A lone cysteine, set among the alanines and acidic side chains of a helix, marks this binding site on hypoxanthine-guanine phosphoribosyltransferase, an enzyme of purine salvage. A 70-residue minibinder lays its second and third helices against that helix and a neighboring loop. Every structure and every verdict on binding here comes from computation, not measurement.

Target: MDITPEQAALAREEADLLHSAAEIAAILDCIAAEITAELGGKNPLVLCVMTGGVIVTGHLLTRLDFPLEQDYLHATRYRGKTSGSKNITWLHKPDIPLKGRHVLLVDDILDEGYTLREIASWCREQGAASVKVAVLADKQHDRRVDGIERDFSALELVDRYVFGFGMDYKEYWRNANGIYAVKGL

Starting binder, the first baseline: ELTEEQRQFLRYIRDNPDSLPARLYRKRQRFREKIEDMDPEQREQVMRRWDRALARVFRAELGLSDDDDR

Predicted starting complex, target first:
């Protein structure tokens, strides 16, 4: 359901700040150190998971002082009218071949994990030598699908409706320089 | 010998074990062990980045961070 810019502004004003820009910068530095140790000698292929991963990927990449290649992908969860199988719809697949590559997927949040699990599985089917997952945020709840986990440090978030630093509130506030929770949710 | 800031940090994380600085400090110790066999120069580089992150978040808790807009 769409909201107006004025409603978006009010939502931001009333939101609870969960993590400051300074805390986000700190965790990104830690994630970068971990990625450097794990992948720094492997010429990894870094895949930005659109749209939420854009801001995290941009901030993370400038902390990685070693050769790497980058591309992006965009997939949304398909929900058919019958539940026989779950699928994703690809809006964009990476142009750089994945065969033999050490792939790093970068996204804003690991929540239930359906789409990210299918993306990781697809990368393996394309012949990736390894697939690692970096997210800024890891939402703490019991609704996580089996078969997906983050590989690096993250901010562990309460099970609230969050936005900022890639995560949106009704298409707004991916650009907020902090992580916020919507009032009352 | 520890600096005054280092003593304050250690006291803070002892008194605030669920804080972000405390959680990152514990993860730092595990990470350092994991990379023990890394080339010493590369190891020092990645540990400097981790330690800058700890200092940044601790100073933010005190309201002293230059990078903190909030």
């Amino acid at each position: 359901m769409d909201i107006t810019p004025e409603q978006a502004a009010l939502a931001r004003e009333e939101a609870d700040l969960l993590h400051s820009a300074a805390e986000i910068a700190a965790i990104l530095d830690c994630i970068a150190a971990e990625i450097t140790a794990e992948l720094g000698g492997k010429n990894p292929l870094v895949l930005c998971v659109m749209t939420g991963g854009v801001i995290v990927t941009g901030h993370l990449l400038t902390r990685l002082d070693f050769p790497l290649e980058q591309d992006y992908l965009h997939a949304t969860r398909y929900r058919g009218k019958t539940s026989g199988s779950k699928n994703i719809t690809w809006l964009h697949k990476p142009d750089i071949p994945l065969k033999g590559r050490h792939v790093l997927l970068v996204d804003d949040i690991l929540d239930e994990g359906y789409t990210l699990r299918e993306i990781a599985s697809w990368c393996r089917e394309q012949g990736a030598a390894s697939v690692k997952v970096a997210v800024l945020a890891d939402k703490q709840h019991d609704r996580r699908v089996d078969g997906i986990e983050r590989d690096f440090s993250a901010l562990e978030l309460v099970d609230r409706y969050v936005f900022g630093f890639g995560m949106d509130y009704k298409e707004y506030w991916r650009n907020a320089n902090g992580i916020y929770a919507v009032k009352g949710l | 010998e520890l600096t005054e800031e280092q003593r304050q940090f250690l006291r803070y994380i002892r008194d605030n074990p669920d804080s972000l600085p405390a959680r990152l400090y514990r993860k730092r110790q595990r990470f350092r062990e994991k990379i023990e066999d890394m080339d010493p120069e590369q190891r020092e580089q990645v540990m400097r980045r981790w330690d800058r992150a700890l200092a940044r978040v601790f100073r933010a808790e005190l309201g002293l961070s230059d990078d903190d807009d909030r």

## Variant 1: M38Y

Binder M38, in the loop between the two contacting helices, rests on target A37. With tyrosine there, predicted affinity is far lower. No reliable bound arrangement emerges to explain the loss, and the mutation is dropped.

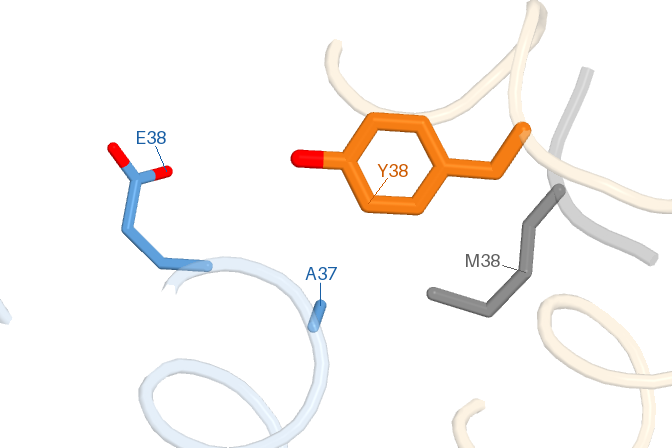
M38Y beside target A37 and E38, with the old side chain gray, the new one orange and target residues blue. In every panel, a dashed line is a polar contact in that particular model; the discussion ignores those that don't recur across predictions.

## Variant 2: R23E

This mutation reverses the charge of binder R23, a helix 2 residue with no steady partner. Predicted affinity falls sharply, and the baseline stays. The binder cannot be placed with confidence, though repulsion from nearby target E156 is a plausible cause.

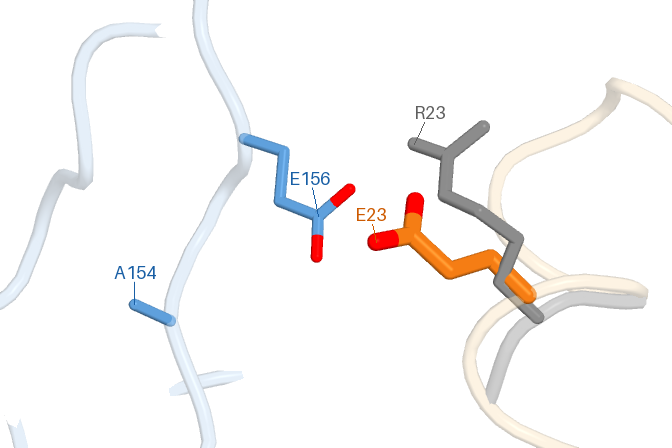
R23E with target A154 and E156.

## Variant 3: R49Y

On helix 3, binder R49 forms a salt bridge with target D29 and lies against the like-charged target R63. Tyrosine gives lower predicted affinity and is not kept. Its contacts are uncertain, but losing the salt bridge may cost more than easing the repulsion returns.

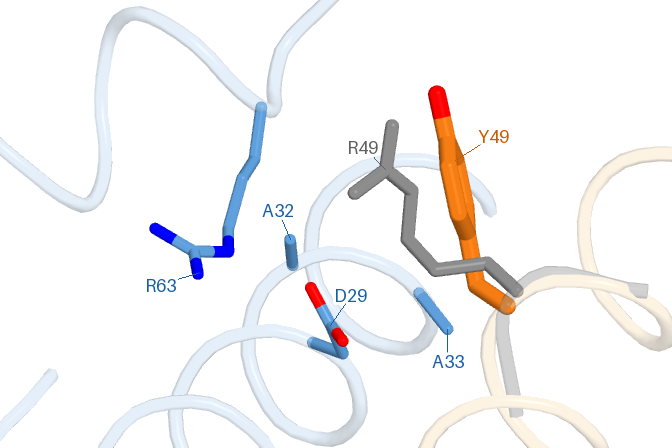
R49Y with target D29, A32, A33 and R63.

## Variant 4: I35M

Binder I35, on helix 2, only grazes target A37. Predicted affinity is much lower with methionine, so isoleucine remains. There is no dependable model of this complex, and so slight an original contact does not explain the result.

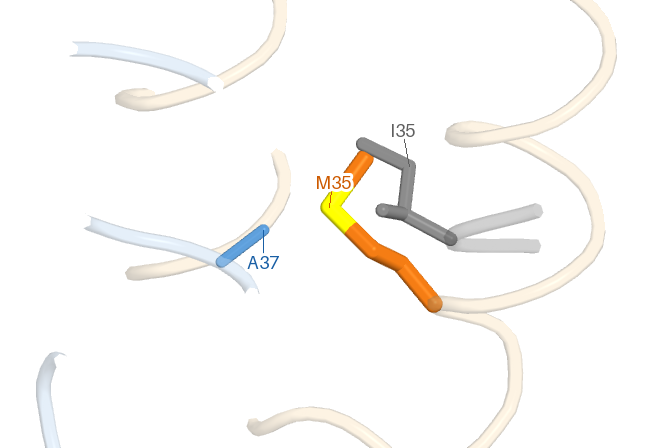
I35M beside target A37.

## Variant 5: K27N and I35Y

Both mutations fall on binder helix 2, where K27 lies against target S153, close to the positive target R150, and I35 brushes target A37. The pair has far lower predicted affinity and is discarded. No clear binding mode appears. Asparagine's poor fit to helices or tyrosine's bulk could be responsible.

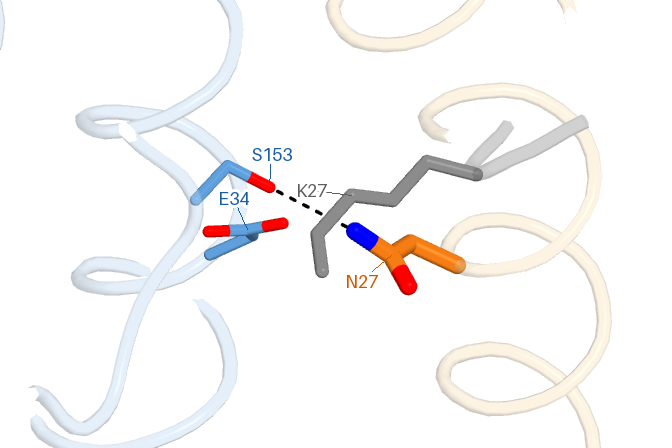
K27N with target E34 and S153.

## Variant 6: K27Q and A53G

Binder K27, beside target S153 and R150, becomes glutamine, while A53 on helix 3 loses the methyl group that rests on target A26. Predicted affinity is higher, and both mutations enter the baseline.

Q27 now lightly touches target S153, and G53 skims target A26 and D29. Binder R49 gains packing against target A32, and binder W50 against target A33. Neutral glutamine probably eases repulsion from R150, and glycine may let helix 3 settle closer, but their contributions cannot be separated.

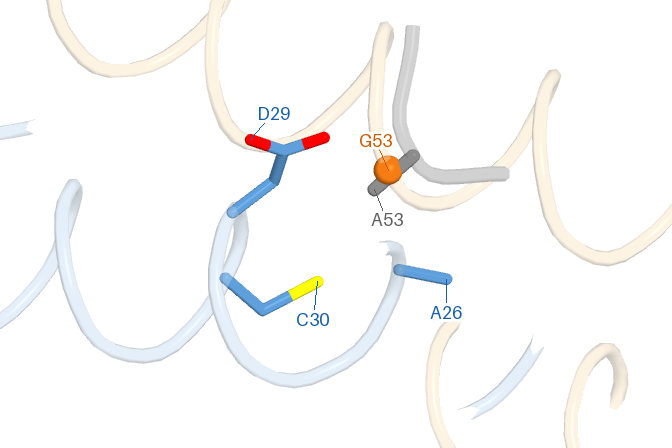
A53G with target A26, D29 and C30.

## Variant 7: F31M

The ring of binder F31, on helix 2, covers target A33, E34 and A37. Methionine leaves predicted affinity far lower, so phenylalanine stays.

M31 still reaches A33 and E34 but misses A37. Binder I35 takes up that alanine and binder Q27 gains a hydrogen bond to target E34, while binder L20 leaves target E23. A broad, rigid ring seems to suit this shallow surface better than a flexible chain.

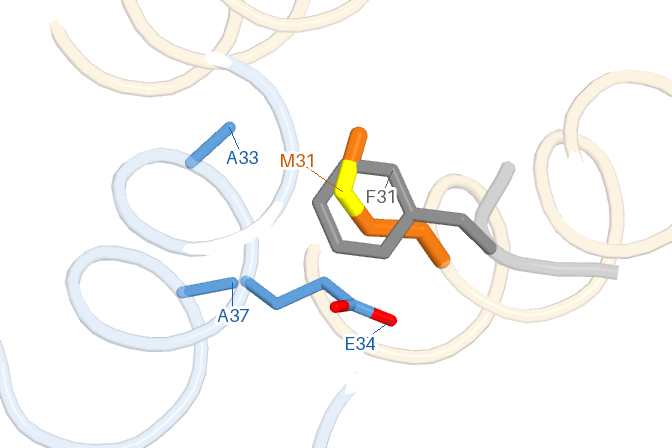
F31M with target A33, E34 and A37.

## Variant 8: W50L and G53Y

On binder helix 3, W50 spans target C30, A33 and E34, and G53 skims target A26 and D29. Together the mutations lower predicted affinity greatly, and neither is retained. The complex is too uncertain to read. Leucine may cover too little around the cysteine, or tyrosine may wedge the helices apart.

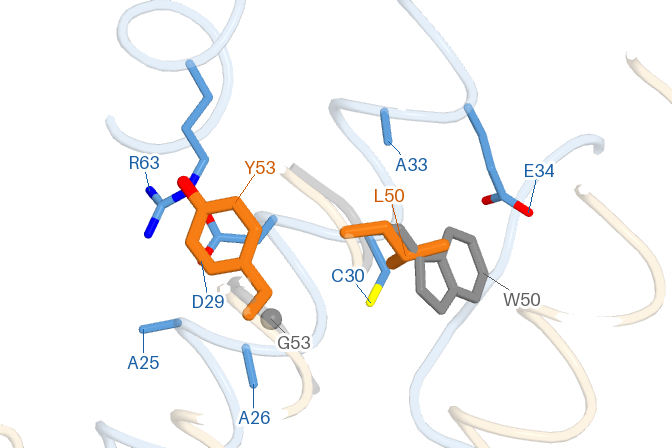
W50L and G53Y laid onto the earlier design's pose, near target A26, D29, C30, A33 and E34.

## Variant 9: L24V and K34R

Along binder helix 2, L24 contacts target C30 and K34 just reaches target E38. Predicted affinity is essentially unchanged, and the baseline stands.

V24 lies against target I27. R34 forms a salt bridge with target E38 and a hydrogen bond to the backbone of target D151. Other contacts appear too, but binder F31, V46 and R49 lose packing on target A33, T36 and D29 respectively. The gains and losses may cancel.

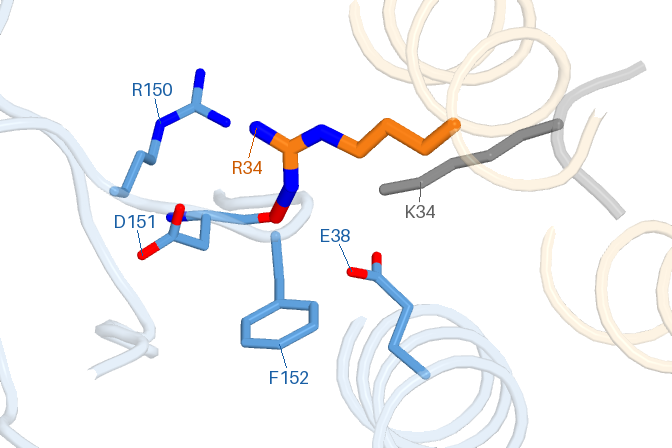
K34R with target E38, R150, D151 and F152.

## Variant 10: M38Y and W50Y

Tyrosines replace binder M38, which rests on target A37, and binder W50, which covers target C30, A33 and E34. Predicted affinity rises, making this the baseline.

Y38 keeps the A37 contact and adds a hydrogen bond to its backbone. Y50 still covers C30 and E34 while hydrogen bonding to target S153. Elsewhere, binder R23 gains a salt bridge with target E156, and binder L24 shifts from target C30 to I27. Each tyrosine combines packing with a polar anchor, which may explain the gain. Since M38Y alone is harmful in the starting design, its effect apparently depends on its surroundings.

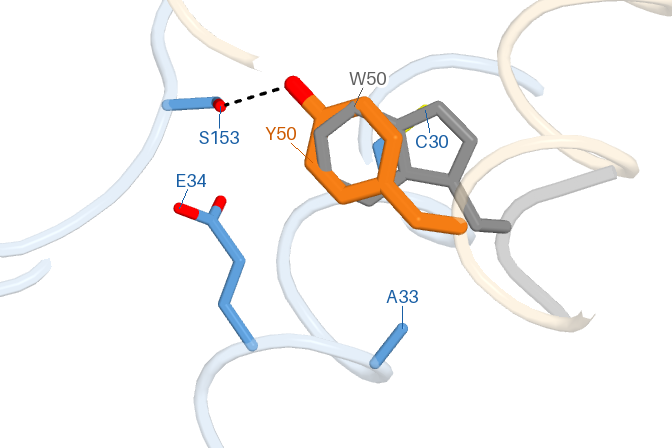
W50Y with target C30, A33, E34 and S153.

## Variant 11: V57P and L64Y

In binder helix 3, V57 sits on target A26 and L64 grazes target E23. This variant's predicted affinity is far lower, and it is set aside. P57 still meets A26, but Y64 finds no steady partner. Proline lacks the backbone NH that a helix needs, so distortion is a likely cause, though neither mutation is tested alone.

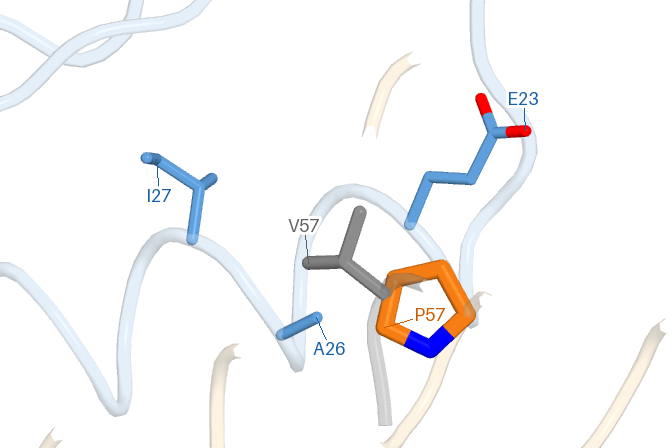
V57P with target E23, A26 and I27.

## Variant 12: L24A and L64R

Binder L24 now leans on target I27, while binder L64 has only its glancing contact with target E23. Replacing both brings a steep drop in predicted affinity, so the leucines stay. No trustworthy complex results. Alanine may be too short to reach I27, and the arginine's part is unclear.

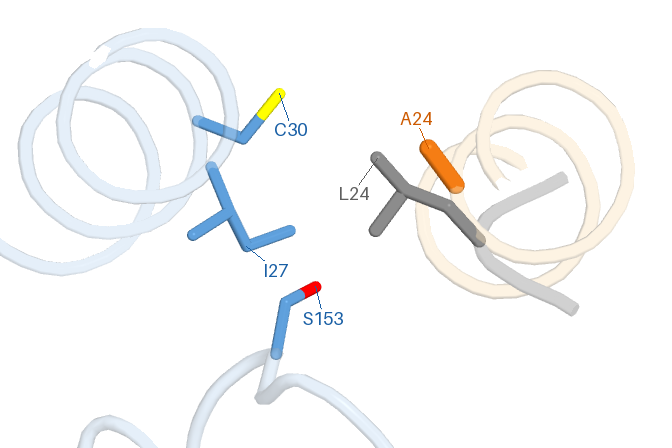
L24A with target I27, C30 and S153.

## Variant 13: R23F and Q27Y

Binder R23 pairs with target E156. In the current baseline, binder Q27 lies against target S153 and hydrogen bonds to target R150 and the A154 backbone. With two aromatics in their place, predicted affinity is much lower, and the variant is rejected. Its placement is unresolved, but the rings probably cannot reproduce this polar network.

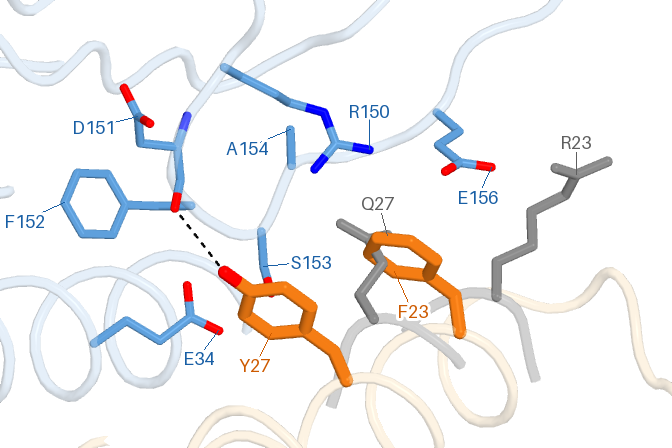
Q27Y and R23F near target R150, S153, A154 and E156.

## Variant 14: Q27W and L64E

Tryptophan replaces binder Q27 against target R150, S153 and A154, and glutamate replaces binder L64 near target E23. Predicted affinity ends far below the baseline, which holds. Without a credible complex, two explanations remain open: a bulky ring disrupting the loop's hydrogen bonds, and repulsion between the glutamates.

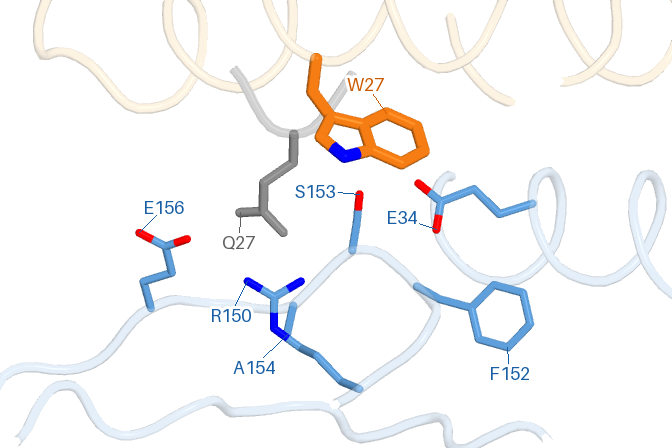
Q27W near target E34, R150, S153 and A154.

## Variant 15: V46Y

Binder V46, on helix 3, touches target A37 in the baseline. Tyrosine makes predicted affinity far higher and is carried forward. Y46 lies across both T36 and A37 of the target. As the only mutation, it earns the credit, probably because its ring covers helical surface that valine is too short to span.

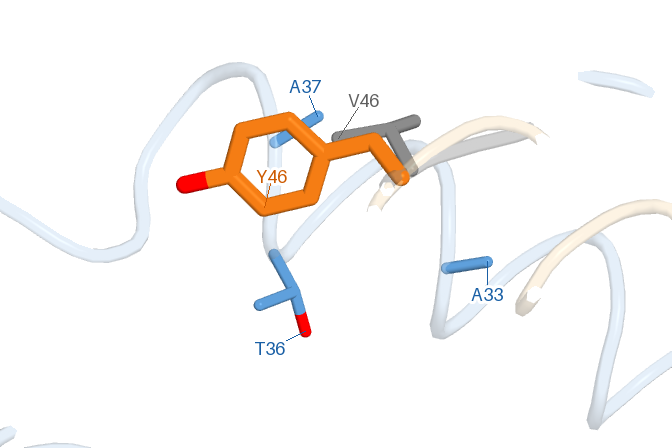
V46Y with target A33, T36 and A37.

## Variant 16: L20N and E61K

Binder L20, on helix 2, nestles against target E23 and L155, while binder E61, on helix 3, sits near the like charge of E23. Predicted affinity is lower for the pair, and neither is adopted.

N20 hydrogen bonds to E23 and touches target H19 but gives up L155, and K61 hardly reaches E23. The lost hydrophobic contact may outweigh both the new bond and the relief of repulsion.

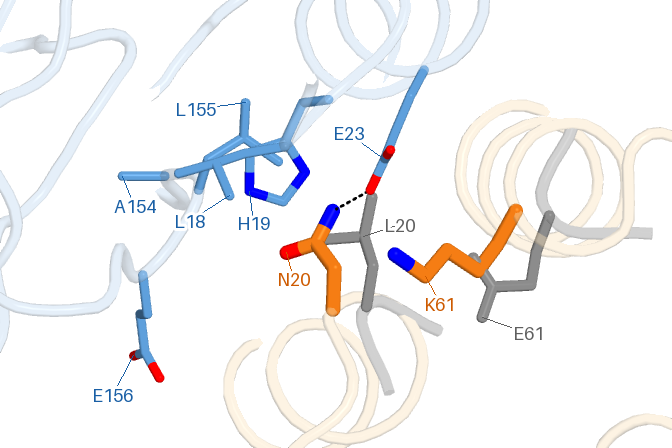
L20N and E61K near target H19, E23 and L155.

## What the target asks of a binder

The best design is variant 15, which carries K27Q, M38Y, V46Y, W50Y and A53G. Its modelled interface is confident, and its predicted affinity is far higher than at the start.

Final binder: ELTEEQRQFLRYIRDNPDSLPARLYRQRQRFREKIEDYDPEQREQYMRRYDRGLARVFRAELGLSDDDDR

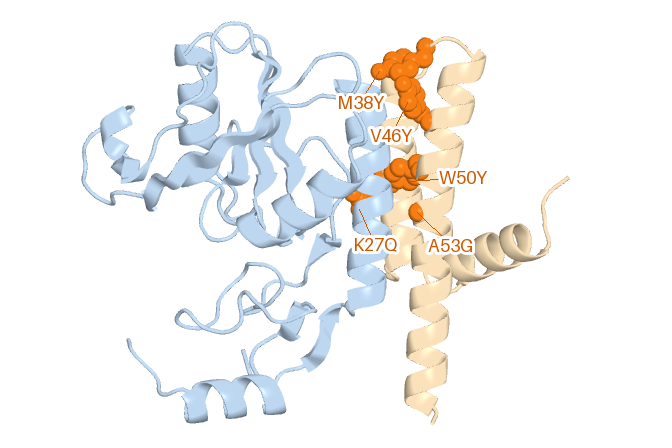
The final complex, with the target pale blue, the binder pale orange and side chains that differ from the start as orange spheres.

The predictions favor aromatic cover along the target helix from C30 to A37, supplied by binder F31, Y38, Y46 and Y50. The evidence is cleanest for F31 and Y46. Aliphatic binder residues L20, L24 and V57 extend this cover to target L155, I27 and A26.

Toward the target's loop and acidic residues, they favor polar partners: neutral Q27 beside target R150, and positive R23, K34 and R56 opposite target E156, E38 and D29. Binder R49, which ends up hydrogen bonded to target T36 and the R63 backbone, is preferred to tyrosine.

They disfavor an acid at binder position 23 and methionine at 31 or 35. Paired mutations argue, less firmly, against rings at 23, 27 or 53, proline within helix 3, and trading the leucines at 20 and 24 for polar or very small side chains.